The target is a SgcJ/EcaC family oxidoreductase from Flavobacteriaceae.

Target sequence: MKAKQFSLLISSFFLIFLNAGSTASFNKSGKNDFNNNKILEMKNEKMIHNVFKTYVDLWNKHDMPGWGKLFTADTDFITWSGVRFKSNRENIDNHQKAHEILKEQGQNMTYKLTLYDIGYIGNDVALVHAGWEWSDFKTDKGNENRTGILTMLMIKEHESWLIRATQNTRTDKIPK

Starting minibinder sequence: SSEKLSALQDFAIIAHRMFKRFLKRLKKEHKKNGGKMSDEEFEQLIKRLKRRFNSFMSKLFSKFGFHYDFFD

A model of the two together, with the target as the first chain:
């Protein structure tokens, strides 16, 4: 019994000693860590912007399987009308069929996306807002311009930023 | 859910293709017959048929709790 208590005291003392050494090492590298954090933030911002450039390109090409590679396998997508897709398979399948309907309607795609802000939550999570515009949507009553906001949670996996959750909110006048 | 929406989308794709073929045939018959109705009257007929098609599709989607309008 005394030997276990003595061993616990030595282990606790060793842990305190290790923390003091780590603190000293951290102070010596503080400037390098600050500069490296700035470089990492610039790289992350560029990568996220490139995700949305690819998003728009593949959307306008009607390549929903390719577009779907921007999402995690377990992605969650809520459409502007409140329909929820609970996997990337559902996300791709429903978007691919929606784009086929657009083709059958003779719609011309002029989809644009503007990134509004990126809010980081630690190193590996980002909350993103982007505005989308779709000009010249054909209806029975003439052409409309449609707009909305994407609220997206993104996660970083293996040096790639992927979309983990999406809420699409339409901001133009909704037809009756 | 999404499975019901997916099935309605499959139907909508087929229905749109059939409707476009029907409209194409009507346009061919209008040109061939050389003015049984004016071009202006024919364009109004096409607009009415498109409106009836969209109304049918909207009612069908709504019956299952979906909007027929584009949904992203």
């Amino acid at each position: 019994m005394k030997a276990k208590q003595f061993s616990l005291l030595i282990s606790s003392f060793f842990l305190i000693f290790l923390n003091a050494g780590s603190t000293a090492s951290f102070n010596k590298s503080g400037k390098n860590d600050f500069n490296n954090n700035k470089i990492l933030e610039m790289k992350n911002e560029k990568m996220i912007h490139n995700v949305f450039k690819t998003y728009v390109d593949l959307w306008n090409k009607h390549d929903m399987p390719g577009w779907g590679k921007l999402f995690t396998a377990d992605t969650d997508f809520i459409t502007w009308s409140g329909v929820r897709f609970k996997s990337n398979r559902e996300n791709i399948d429903n978007h691919q069929k929606a784009h086929e309907i657009l083709k059958e309607q003779g719609q011309n795609m002029t989809y644009k996306l503007t990134l509004y802000d990126i809010g980081y939550i630690g190193n590996d999570v980002a909350l993103v807002h982007a505005g989308w515009e779709w000009s010249d949507f054909k209806t029975d009553k003439g052409n409309e311009n449609r707009t909305g906001i994407l609220t997206m949670l993104m996660i970083k996996e293996h040096e790639s930023w992927l979309i983990r959750a999406t809420q699409n909110t339409r901001t133009d006048k909704i037809p009756k | 859910s999404s499975e019901k929406l997916s099935a309605l989308q499959d139907f909508a794709i087929i229905a749109h293709r059939m409707f476009k073929r029907f409209l194409k045939r009507l346009k061919k018959e209008h040109k061939k017959n050389g003015g049984k109705m004016s071009d202006e009257e024919f364009e109004q007929l096409i607009k009415r048929l498109k409106r009836r098609f969209n109304s049918f599709m909207s009612k069908l989607f709504s019956k299952f709790g979906f909007h027929y309008d584009f949904f992203d």

All structures and binding outcomes here are computed predictions, not measurements.

Q: Will H67V let the starting binder engage the target more strongly?

A: Yes, more strongly, by prediction. In the binder's C-terminal tail, valine rests against target W80 and S81 just as histidine does. The partners are unchanged, so a compact nonpolar side chain may simply suit this spot better. H67V is kept, and this design becomes the reference, the best so far, on which the next step builds.

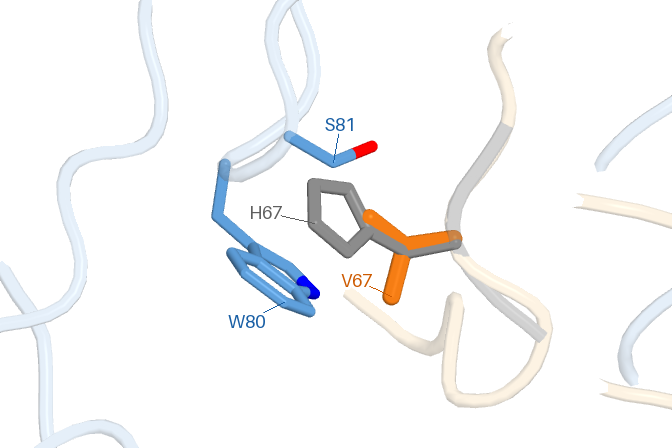
H67V beside target W80 and S81, with the old side chain gray, the new one orange and target residues blue. Each close-up shows one of several predicted models, with close polar atoms joined by dashes; the text goes by what most predictions agree on, which may be fewer bonds.

Q: What verdict would you give N54K for binding the target?

A: Very unfavourable; predicted binding falls sharply. N54, in the binder's second helix, hydrogen-bonds to target D140. Lysine might seem a natural partner for aspartate, but it finds no lasting contact. The binder shifts, and its first helix loses contacts with target N94, K97 and E104. The reference stays.

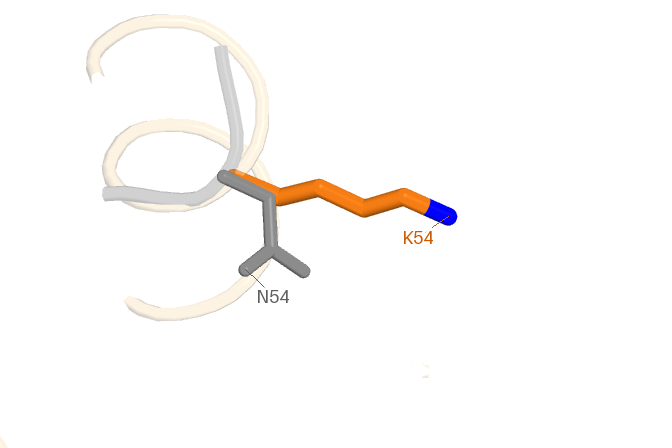
N54K, with the old binder overlaid on the variant's pose and no target residue near enough to draw.

Q: What is the expected affinity change for the Q9L+N54H+D72G variant?

A: A decrease. Each substitution removes a hydrogen bond to the target: Q9 in the first helix to the N94 backbone, N54 to D140, and D72 at the tail's tip to H95. The new residues keep some contact, but the cost cannot be assigned to any one of them. None is kept.

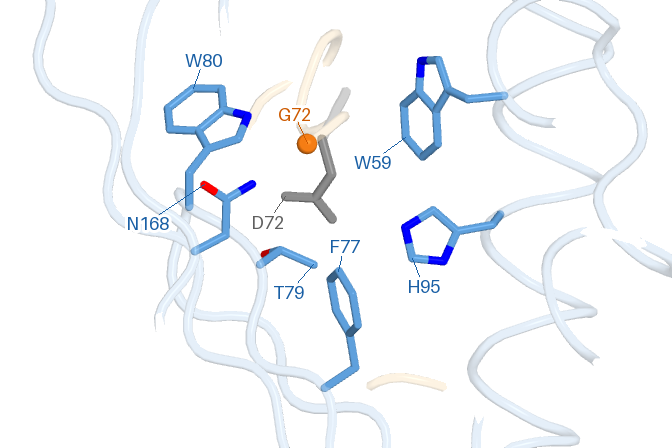
D72G with target W59, F77, T79, W80, H95 and N168.

Q: Will F70I strengthen the binder's hold on the target?

A: No, the predicted hold is weaker. Binder F70 only grazes target W80 and A98, and isoleucine grazes just A98. Further along the tail, F71 gains contact with target W134 while D72 loses its hydrogen bond to target H95, suggesting that position 70 influences how its neighbours sit. F70 stays.

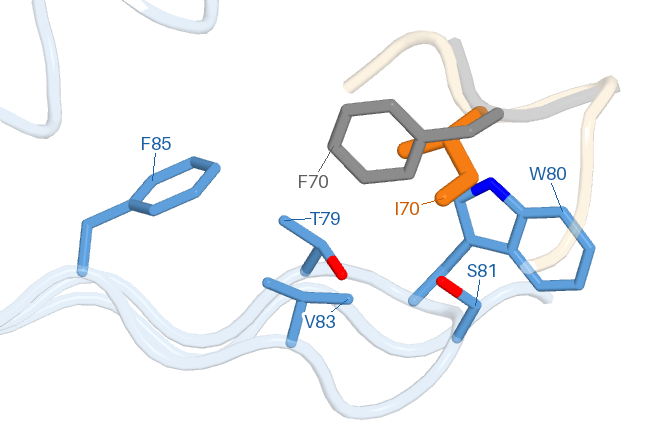
F70I with target T79, W80, S81, V83 and F85.

Q: What verdict would you give S6N?

A: Unfavourable; computed binding goes down. In the binder's first helix, asparagine keeps serine's hydrogen bond to target K97 and also leans against that lysine. These contacts do not explain the loss. S6 stays.

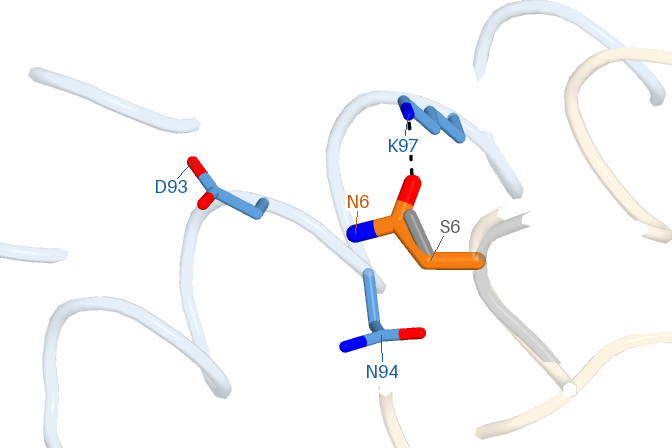
S6N with target D93, N94 and K97.

Q: What affinity change is expected for H16N+K20R+D72F?

A: An increase. In the first helix, N16 hydrogen-bonds to target Q105, which histidine merely lay against, and R20 preserves the salt bridge to target E104. F72 gives up aspartate's hydrogen bond to target H95, but packs against target F77 and bonds through its backbone to target N168. Binder Y68 also gains a hydrogen bond to Q105, while binder R17 loses its salt bridge to target E100. No substitution can be credited alone, and all three enter the reference.

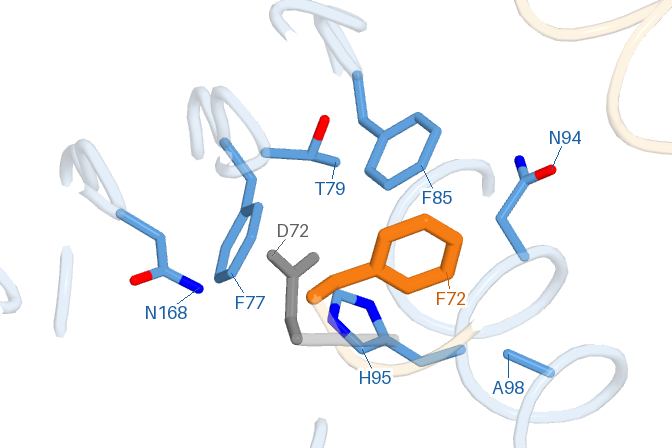
D72F with target F77, T79, F85, N94, H95, A98 and N168.

Q: Will D10E+A12L+F72S let the binder engage more strongly?

A: No, far less strongly in the model. The binder adopts a different pose, losing the salt bridge from D10 to target K97, the packing of A12 on target I101, and the hold of F72 on target F77 and N168. None of the replacements settles against the target, and their effects cannot be separated. The reference is unchanged.

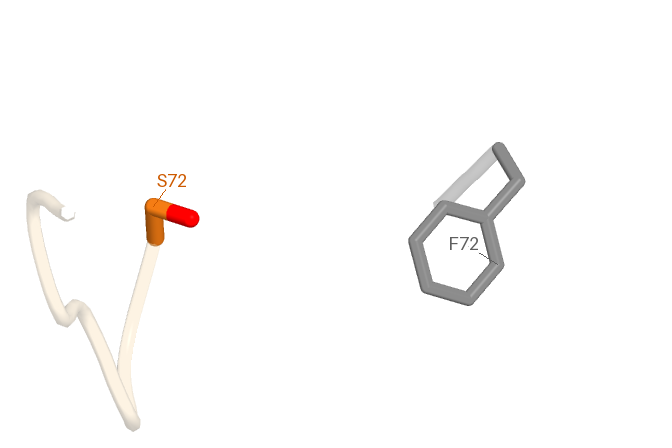
F72S, with the old binder overlaid on the variant's pose and no target residue within drawing range.

Q: How would you judge E43D for binding the target?

A: Neutral; predicted binding is flat. Neither acid at this position in the binder's second helix makes steady contact with the target, which probably explains the indifference. E43 stays.

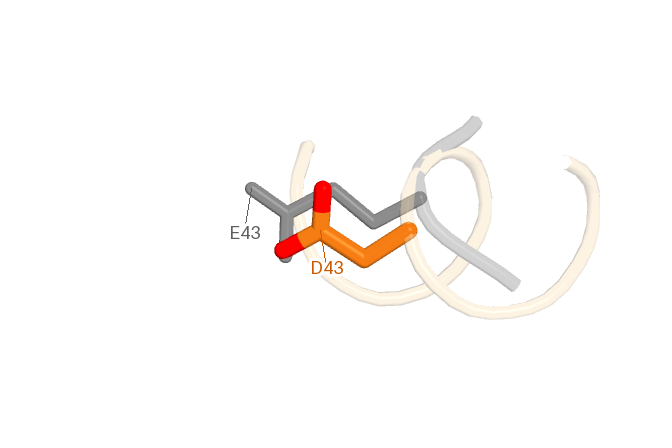
E43D, with no target residue close enough to show.

Q: What is the expected affinity change for F70K?

A: A large decrease. In the current reference, binder F70 lies against target A98 and I101. With lysine, the model cannot place the binder reliably, so the new contacts are unknown. A charge is plausibly a poor match for this nonpolar patch. F70 is retained.

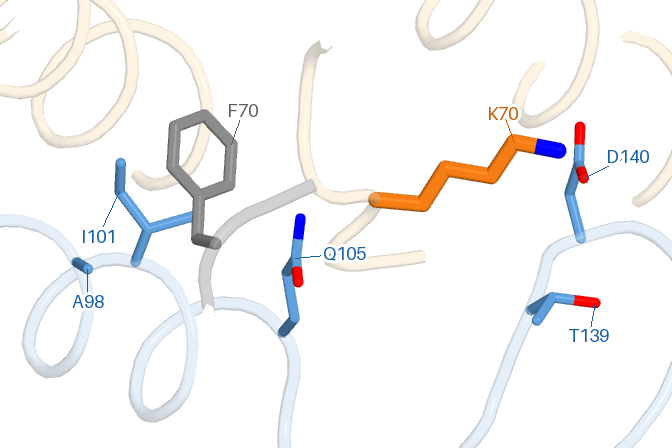
F70K, overlaid on the reference pose, with target A98, I101, Q105, T139 and D140.

Q: Will L5R make the binder engage more strongly?

A: No, predicted binding is much weaker. L5, early in the first helix, covers target V83 and F85. Arginine keeps V83 and hydrogen-bonds to target N94, but leaves F85. Binder S2 also loses target F85 and E90, and binder Q9 loses target I101. The new bond apparently cannot repay the lost packing, and L5 stays.

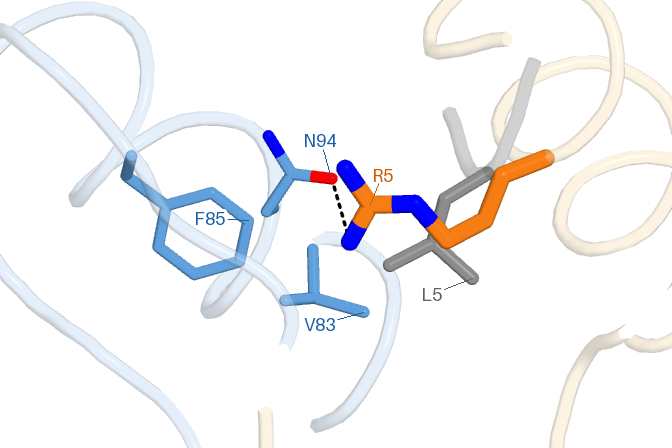
L5R with target V83, F85 and N94.

Q: What verdict would you give F66Y+Y68E+F70Y?

A: Very unfavourable; computed binding drops steeply. In the reference tail, F66 touches target V83, Y68 hydrogen-bonds to target Q105, and F70 meets target A98 and I101. The variant has no dependable pose. Added polarity may disturb this stretch, but no single culprit is identified. All three are discarded.

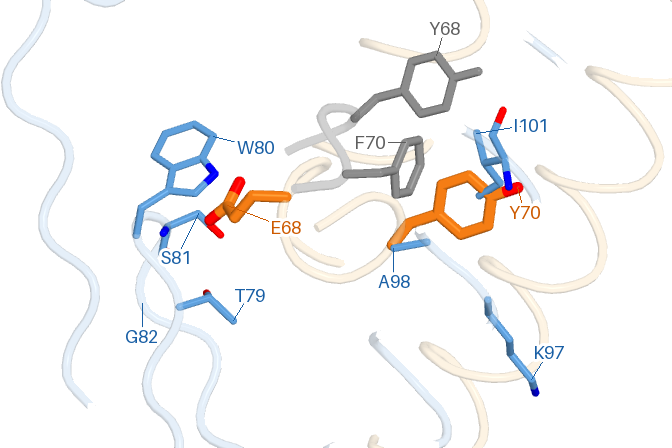
F70Y and Y68E, overlaid on the reference pose, with target T79, W80, S81, G82, K97, A98 and I101.

Q: What change in affinity do you expect from R17F+V67A+F71W?

A: A large predicted decrease. The substitutions remove the charge pairing binder R17 with target E104, shrink the side chain on target W80 and S81, and enlarge the one against target F137. Any of these could matter, and the binding position is too uncertain to show new contacts. The reference stands.

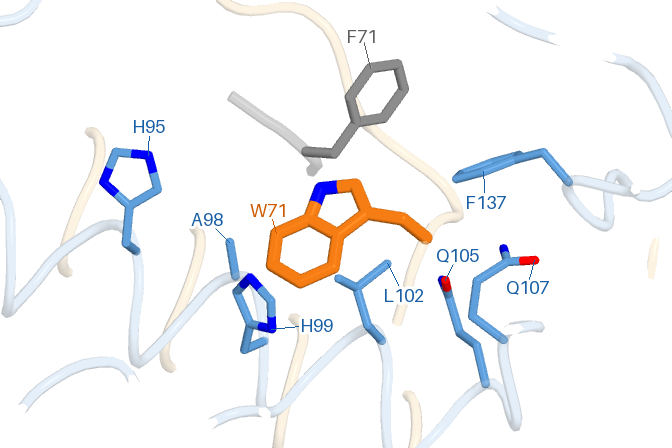
F71W, overlaid on the reference pose, with target H95, A98, H99, L102, Q105, Q107 and F137.

Q: Will F72I let the binder engage the target more strongly?

A: No, about as strongly, by prediction. Isoleucine trades phenylalanine's contact with target F77 for target T79, H95 and A98, and keeps the backbone bond to target N168. Binder S2 loses target F85 and E90. The site seems to accept either hydrophobic shape, and F72 remains.

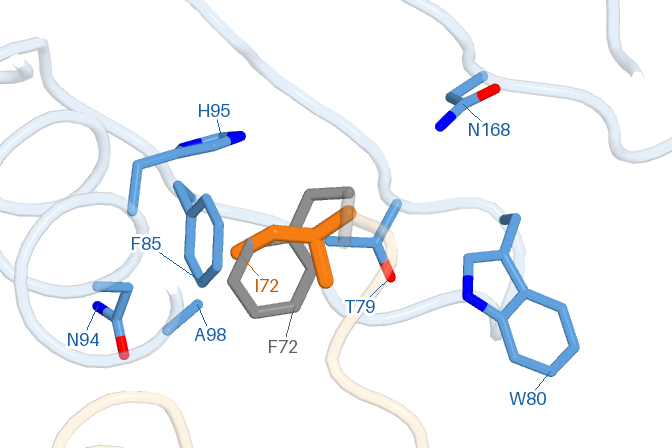
F72I with target T79, W80, F85, N94, H95, A98 and N168.

Q: What is your verdict on F71P?

A: Favourable; modelled binding goes up. Binder F71 rests on target F137, whereas proline nestles among target W59, L102, W134 and F137 and forms a backbone hydrogen bond to target W80. Its small ring probably fits this aromatic pocket better and may also stiffen the tail. F71P joins the reference.

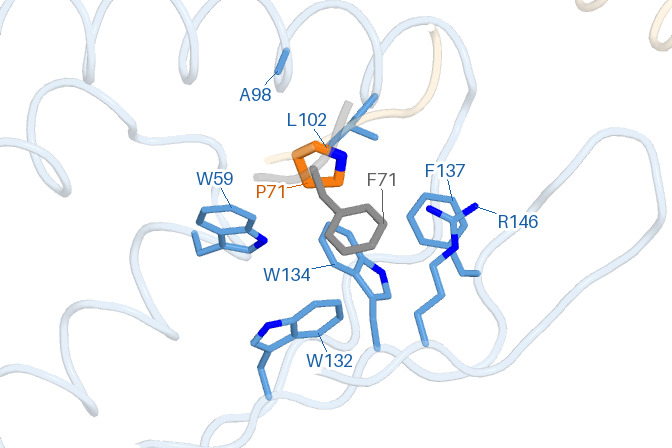
F71P with target W59, A98, L102, W132, W134, F137 and R146.

Q: What is the expected affinity change for Q9L on its own?

A: None to speak of. Leucine gives up glutamine's hydrogen bonds to target N94 and A98 and its contact with target I101, lying against target N94 and K97. Binder S2, N54 and Y68 lose contacts too, but binder D69 gains hydrogen bonds to target W80 and R146, which may compensate. Q9 stays.

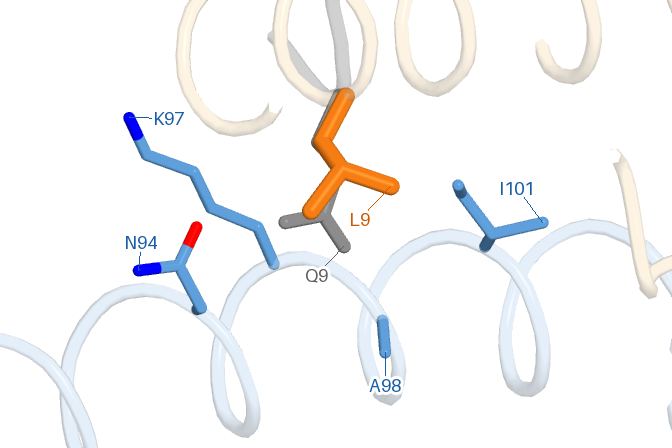
Q9L with target N94, K97, A98 and I101.

Q: Will F70W strengthen engagement with the target?

A: No, predicted engagement weakens. Tryptophan keeps target A98, leaves I101, and reaches target W59, H99, L102, W134 and F137, with a backbone bond to W80. This is largely the pocket that binder P71 fills in the reference, so the bigger ring may displace a better occupant. F70 is kept.

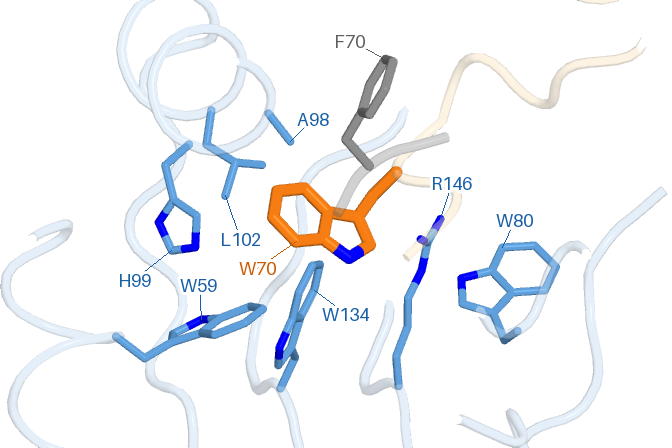
F70W with target W59, W80, A98, H99, L102, W134 and R146.

The best design carries H16N+K20R+H67V+F71P+D72F and is predicted to bind far better than the start.

Final sequence: SSEKLSALQDFAIIANRMFRRFLKRLKKEHKKNGGKMSDEEFEQLIKRLKRRFNSFMSKLFSKFGFVYDFPF

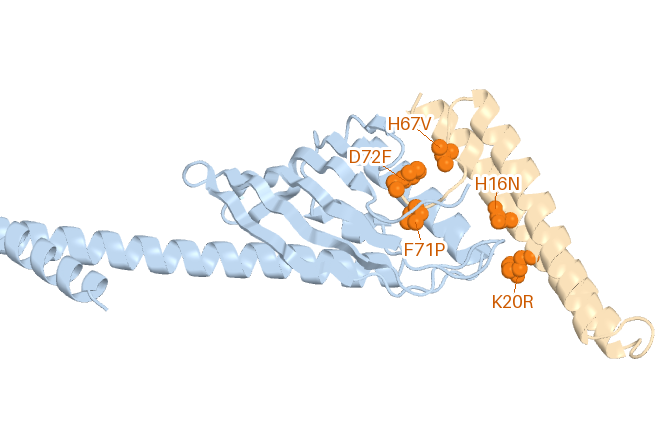
The final complex, with the target pale blue, the binder pale orange and side chains that differ from the start as orange spheres.

The predictions favour a binder that holds this target with a helix and a largely hydrophobic tail. Along the helix, they favour leucine at 5 against target V83 and F85, and serine at 6 near target D93 and K97. The best design also pairs D10 with target K97, sets A12 and I13 on target I101, places R17 and R20 opposite target E104, and bonds N16 to target Q105, though none of these is tested alone. Position 9 accepts glutamine or leucine.

In the tail, the predictions favour valine at 67 on target W80 and S81, phenylalanine at 70 on target A98 and I101, and proline at 71 in the pocket of target W59, L102, W134 and F137. Phenylalanine or isoleucine serves at 72, with its backbone bonded to target N168, while binder D69 pairs with target R146 and R170.

The predictions argue against positive charge on the nonpolar patches facing positions 5 and 70, asparagine at 6, lysine in place of N54 beside target D140, and any of the tested replacements for F70, even one that touches more of the target.